# Changing a minibinder against an Arthrobacter ImmA/IrrE family metallo-endopeptidase

Target sequence: MLLPGALNGLYDKQTHTIYIDPRLDPPTTRATLVHELVHAERGDTACCDAWFHAKQELTVERAAAMRLISTDDLIAGVRETCDDRHLAAWLEVDLDMLNTRIGILTAAERRVIEEEVDRLGRTA

Starting binder: MIRITEDEYYISFDMPIKKDGKELPVTIIFVFDSPDEKEEHREEVIAIAAMLEREGLAYEKKNQ

In silico complex, binder last:
């Protein structure tokens, strides 16, 4: 069964049920499950206002990214590759999740990761 | 432990999570358009339960 609006997943608070599209590849399934689990932990309900819905989804997406990809995971991954697609595959997430995680790095975390990327360029 | 339930059209995981110090029973369900589609994807979907247990995604609280 396809989910409404081509959604990858959906959380229904009334029944405590997460619905997942069974056709997703493994990294997308993992990212989607964590996204919906964050909704469940937050106790989110459907929101009819588009602005509040978008804000809720952004908060959940950022929390999922933090859970799926630690700073240590990023450091380890950039030691293996600087290519975004290879890095996402190495981290077992999709590219959107990786981009979300990179976007929430602190200045200190970003500096550490940039130094590791520079080291890889010098030793390659 | 994740419990798995199957029907001709779905595969369901019972996966408790911890919320506010209490156990919240959450169901994860995969719904198929036909029994043939379900059997085609069955092994891949069942493997997801092992991934969830391996990664510890059912619980929020770690070192509190």
């Amino acid at each position: 069964m396809l989910l409404p609006g081509a959604l990858n997943g959906l959380y229904d608070k009334q029944t405590h049920t997460i619905y997942i599209d069974p056709r997703l590849d493994p990294p997308t399934t993992r990212a989607t499950l964590v996204h919906e689990l964050v909704h469940a932990e937050r106790g989110d309900t459907a929101c009819c206002d588009a602005w509040f819905h978008a804000k809720q989804e952004l908060t959940v997406e950022r929390a999922a990214a933090m859970r799926l990809i630690s700073t240590d995971d990023l450091i380890a991954g950039v030691r293996e590759t600087c290519d975004d697609r290879h890095l996402a595959a190495w981290l077992e997430v999709d590219l959107d999740m990786l981009n979300t995680r990179i976007g929430i790095l602190t200045a200190a975390e970003r500096r550490v990761i940039e130094e590791e990327v520079d080291r890889l360029g010098r030793t390659a | 432990m994740i419990r798995i339930t199957e029907d001709e059209y779905y595969i369901s995981f019972d996966m408790p999570i911890k919320k506010d110090g209490k156990e919240l029973p959450v169901t994860i369900i995969f719904v198929f358009d036909s029994p043939d589609e379900k059997e085609e994807h069955r092994e891949e979907v069942i493997a997801i339960a092992a991934m969830l247990e391996r990664e510890g995604l059912a619980y929020e609280k770690k070192n509190q």

All structures and binding effects described here came from computation rather than measurement.

## I to V at position 17, E to L at 37, L to M at 57

Computed binding went down from the starting binder, which remained the baseline. Binder L37 could not keep glutamate's salt bridge to target R23, and M57 still touched target V34 but lost target L37 and R67. Either loss could have mattered, whereas V17 kept its partners.

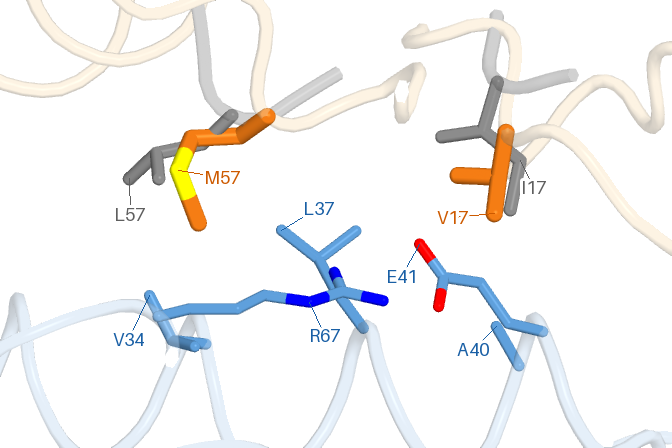
I to V at 17 and L to M at 57, with old side chains gray, new ones orange, and target V34, L37, A40, E41 and R67 blue. In every panel, a dashed line is a polar contact in that particular model; only those that persist from model to model count as bonds in the text.

## I to T at position 48, M to R at 51, G to Q at 56

The calculation favored this mutant, making it the baseline. Binder R51 formed a salt bridge with target E92, despite lying near the target's positive R30. Q56 added hydrogen bonds to target E41 and R67, while T48 stayed against target T29. The new polar contacts plausibly helped, though no change was tested alone.

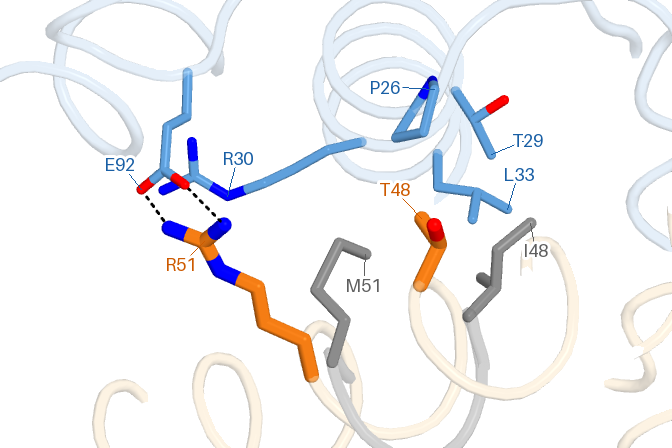
M to R at 51 and I to T at 48, near target T29, R30 and E92.

## I to V at position 29, F to H at 30, Y to T at 59

Computed binding fell sharply. Binder V29 preserved the strand pairing, but the more polar H30 lost target P22 and T29, retaining only I20. The short T59 scarcely reached target R67, and binder Q56 lost its hydrogen bonds. Replacing either aromatic side chain may have been costly.

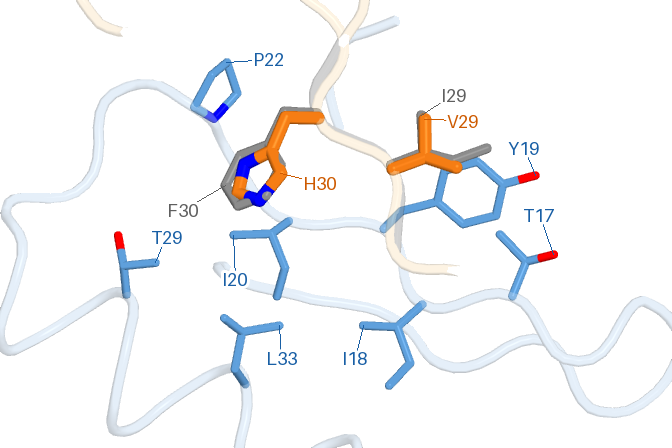
I to V at 29 and F to H at 30, near target Y19, I20, P22 and T29.

## E to S at position 55, Q to R at 56

By the model, this mutant was far less likely to bind. It could not be placed reliably on the target, so its contacts were unknown. The changes did remove the binder glutamate that paired with target R30 and the glutamine that bonded to target E41 and R67.

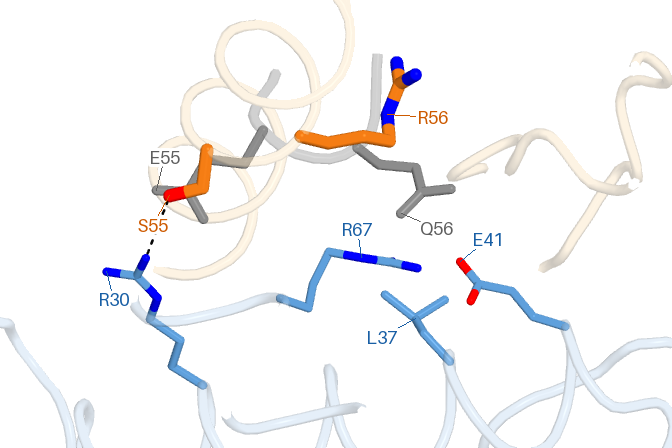
E to S at 55 and Q to R at 56, with target R30, E41 and R67.

## K to H at position 19, E to W at 55

This pair was strongly disfavored by the calculation. Binder H19 still rested against target E41, while W55 traded the salt bridge with target R30 for packing against V34 and R67. Binder L24, R51 and Q56 also lost contacts, perhaps because the bulky ring disturbed the fit.

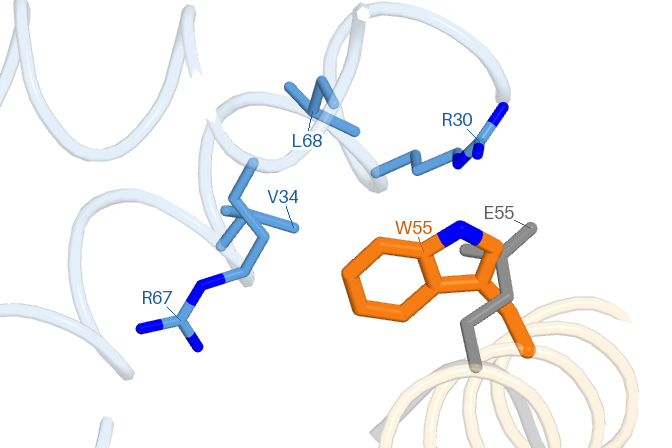
E to W at 55, near target R30, V34 and R67.

## I to M at position 4, V to N at 31

Computed binding went up, and both changes joined the baseline. Binder position 4 had no lasting target contact before or after. N31 hydrogen-bonded to the backbone of target M1, as valine had, but lost valine's packing there. These contacts did not explain the gain.

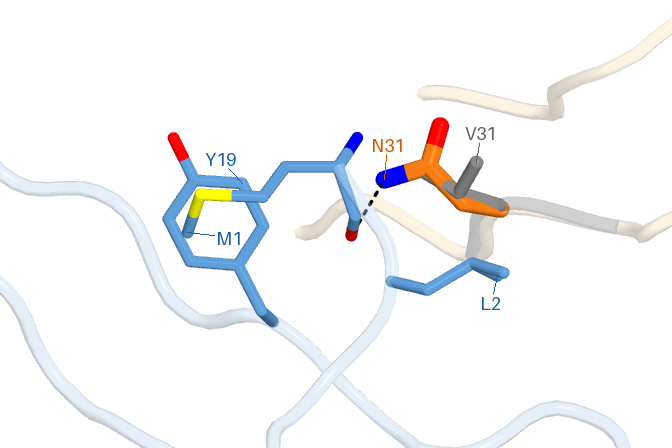
V to N at 31, near target M1, L2 and Y19.

## K to I at position 19, D to G at 33

Expected affinity hardly moved, so the baseline stayed. Binder I19 lay against target E41 without lysine's hydrogen bond to its backbone, and G33 gave up only a glancing contact with target R23. Neither interaction appeared essential.

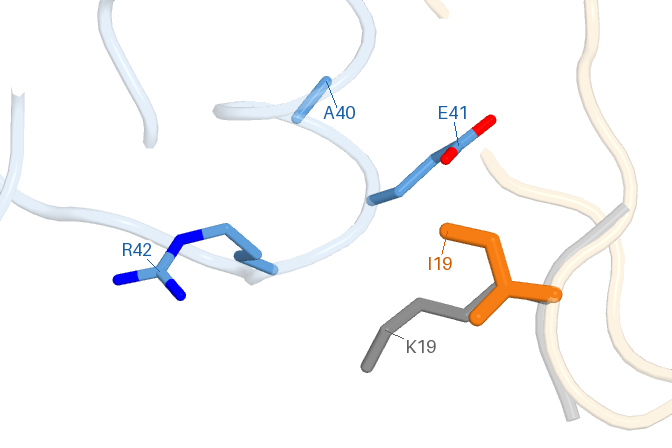
K to I at 19, near target A40, E41 and R42.

## P to I at position 25, Y to H at 59

The calculation showed no clear preference, and neither change was kept. Binder position 25 only grazed target H16 either way. H59 remained against target R67 and added a hydrogen bond, suggesting that another flat ring could stand in for tyrosine.

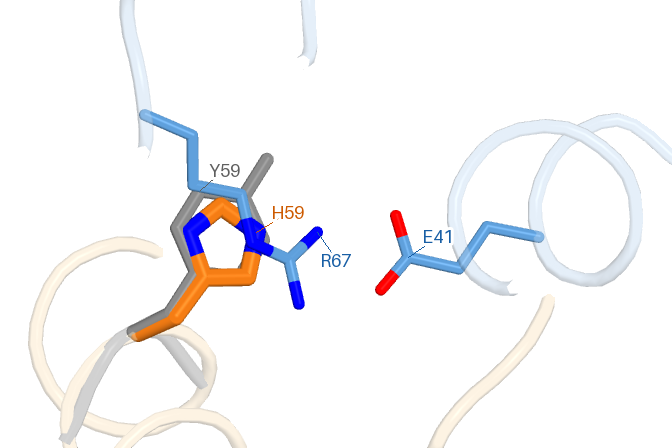
Y to H at 59, near target E41 and R67.

## T to Y at position 27, F to W at 30, E to A at 55

Together these were expected to reduce affinity. Binder Y27 added packing against target H16 and T17, and W30 exchanged target T29 for L33, which binder I28 no longer touched. A55 lost the salt bridge to target R30, a possible cost that the added packing did not offset.

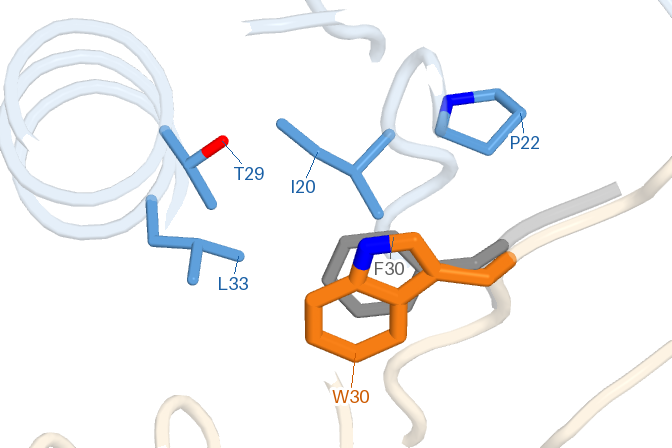
F to W at 30, near target I20, P22, T29 and L33.

## T to S at position 27, I to L at 29

Computed binding held about level, leaving the baseline unchanged. Binder L29 lost target T17, but the hydrogen bonds to target H16, I18 and I20 survived. These ran between backbones, which probably explained the tolerance for similar side chains.

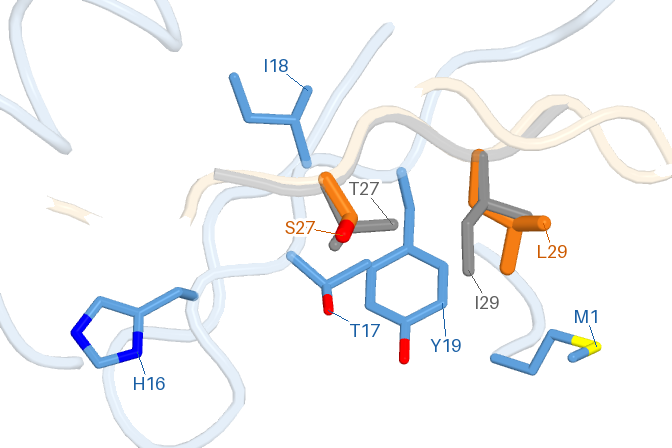
T to S at 27 and I to L at 29, near target H16, T17, I18 and Y19.

## P to L at position 25, R to Y at 51

The model made this mutant less likely to bind. Binder L25 remained peripheral, while Y51 touched target R30 but lost the salt bridge to E92. Binder E55 also lost its bridge to target R30, and Q56 its bond to target E41. These losses may have outweighed the gains, including a bridge from binder E37 to target R23.

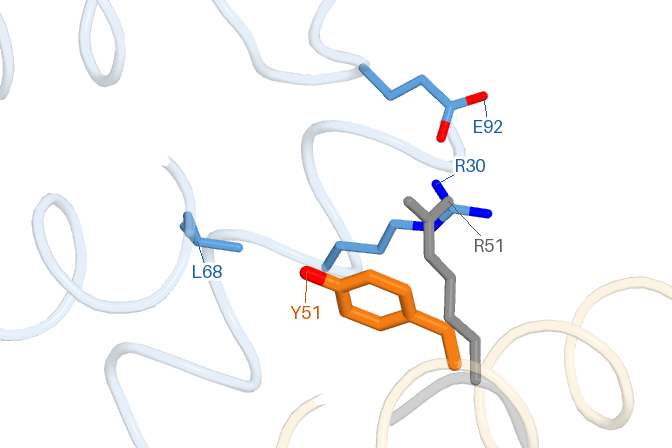
R to Y at 51, near target R30, L68 and E92.

## K to I at position 19, F to A at 32, E to L at 55

Computed binding dropped steeply. Binder A32 only brushed target P22, where phenylalanine had packed, and L55 had no charge to pair with target R30. Since I19 had been tolerated earlier, the other two changes were likelier causes.

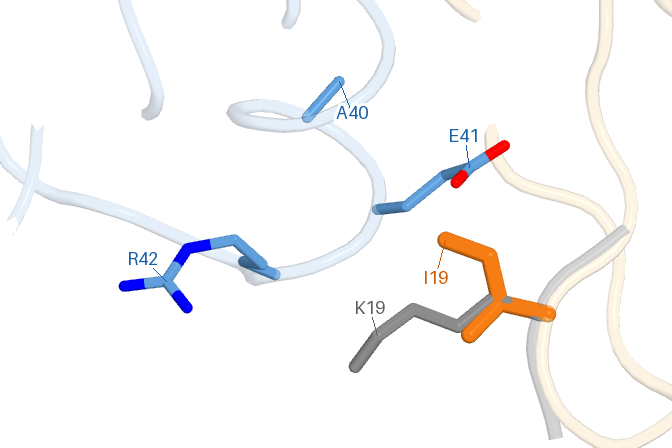
K to I at 19, beside target A40, E41 and R42.

## E to L at position 44, E to Y at 55, Y to M at 59

A large reduction in affinity was expected. Binder L44 and M59 kept their respective contacts with target P26 and R67. However, Y55 lay against target R30 and L68 without a salt bridge, and binder Q56 lost its hydrogen bonds. Packing seemed a poor substitute on this charged surface.

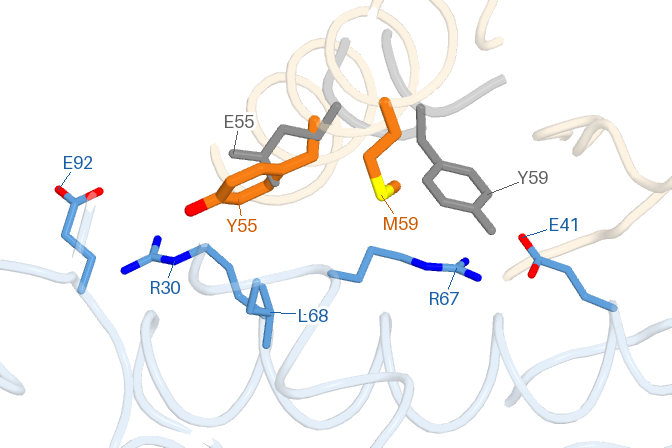
E to Y at 55 and Y to M at 59, near target R30, R67 and L68.

## I to A at position 28, R to E at 51, E to M at 55

The calculation heavily disfavored this mutant. Binder E51 took over the salt bridge to target R30 from position 55, but sat near the target's negative E92. A28 largely withdrew from target I18 and L33, and binder M15 and L52 lost target L37. Repulsion and poorer hydrophobic packing could both have contributed.

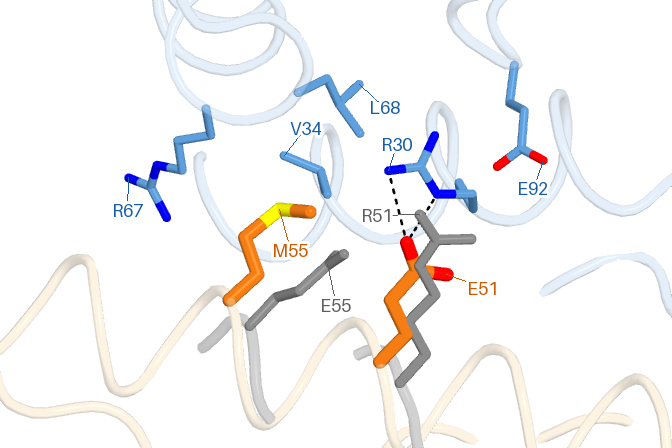
R to E at 51 and E to M at 55, near target R30, L68 and E92.

## L to Q at position 24, D to V at 33, Y to N at 59

Computed binding declined. Binder Q24 replaced packing against target H16 with a backbone hydrogen bond, and V33 made no lasting contact. N59 fell almost out of reach of target R67, again suggesting a role for the ring.

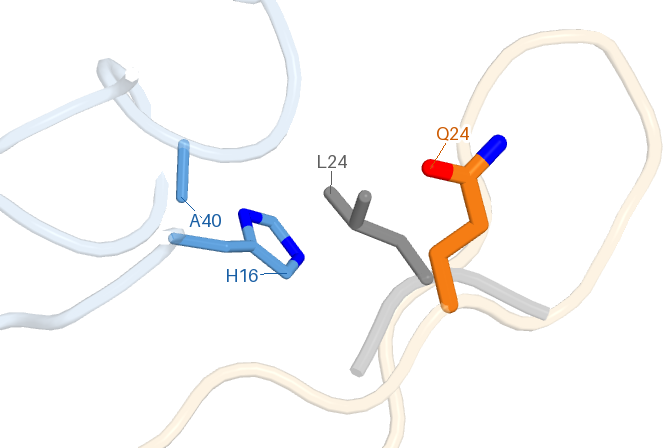
L to Q at 24, near target H16 and A40.

## D to W at position 33, R to S at 51, Y to Q at 59

Binding became much less likely, by the model. Binder W33 gained packing against target L2 and R23, but S51 lost the bridge to target E92 and Q59 let go of target R67. The losses along the binder helix probably dominated.

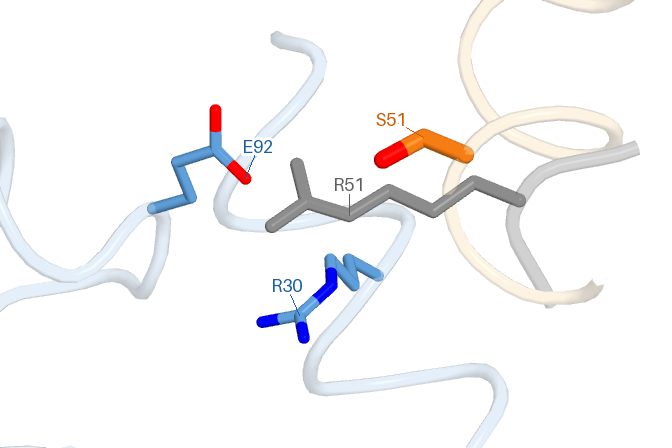
R to S at 51, near target R30 and E92.

## R to M at position 51, L to V at 52

Computed binding was about the same, and the baseline stood. Binder M51 only skimmed target R30 and E92, while V52 kept target L33 and exchanged L37 for R30. The E92 salt bridge thus appeared dispensable, unless valine compensated for it.

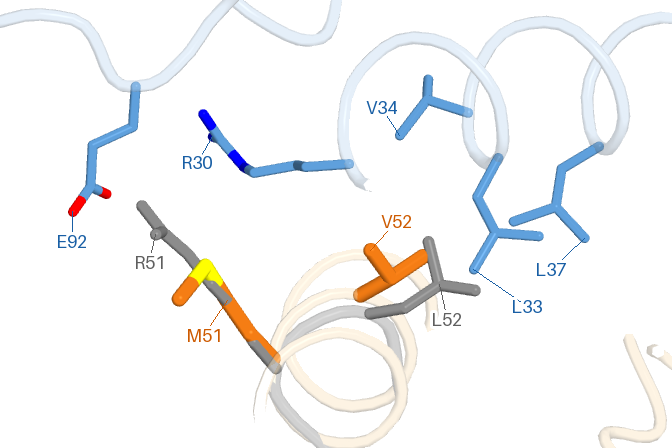
R to M at 51 and L to V at 52, near target R30, L33, L37 and E92.

## What the predictions favored

The best design carried I to M at position 4, V to N at 31, I to T at 48, M to R at 51 and G to Q at 56. Its computed binding was far above that of the starting binder, and its interface was confidently predicted.

Final binder: MIRMTEDEYYISFDMPIKKDGKELPVTIIFNFDSPDEKEEHREEVIATAARLEREQLAYEKKNQ

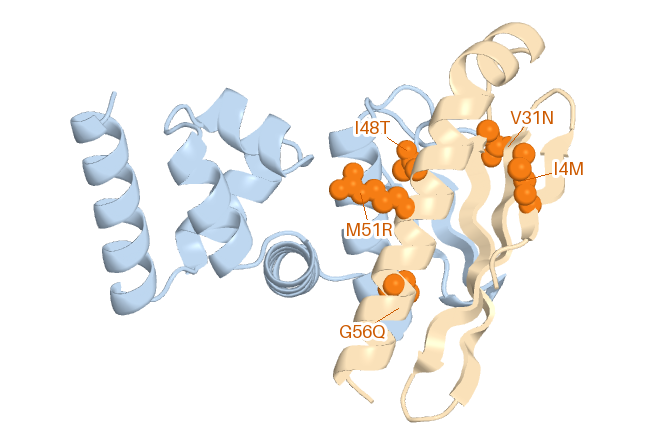
The final complex, with the target pale blue, the binder pale orange and changed side chains as orange spheres.

The predictions favored a binder strand paired through positions 27 and 29 with the backbone of target H16, I18 and I20, where conservative changes were tolerated. Large hydrophobic side chains suited the neighboring sites: binder I28 against target I18 and L33, and binder F30 and F32 around target P22.

On the binder helix, they favored glutamate at 55 for target R30, glutamine at 56 for target E41 and R67, and tyrosine or histidine at 59 against target R67. Arginine at 51 reached target E92, though methionine was tolerated alongside V52.

The calculations argued most consistently against replacing binder E55, and also against removing the ring at 59, replacing F30, or shrinking I28 or F32. Each of those changes came with others, so their individual costs remained inferences.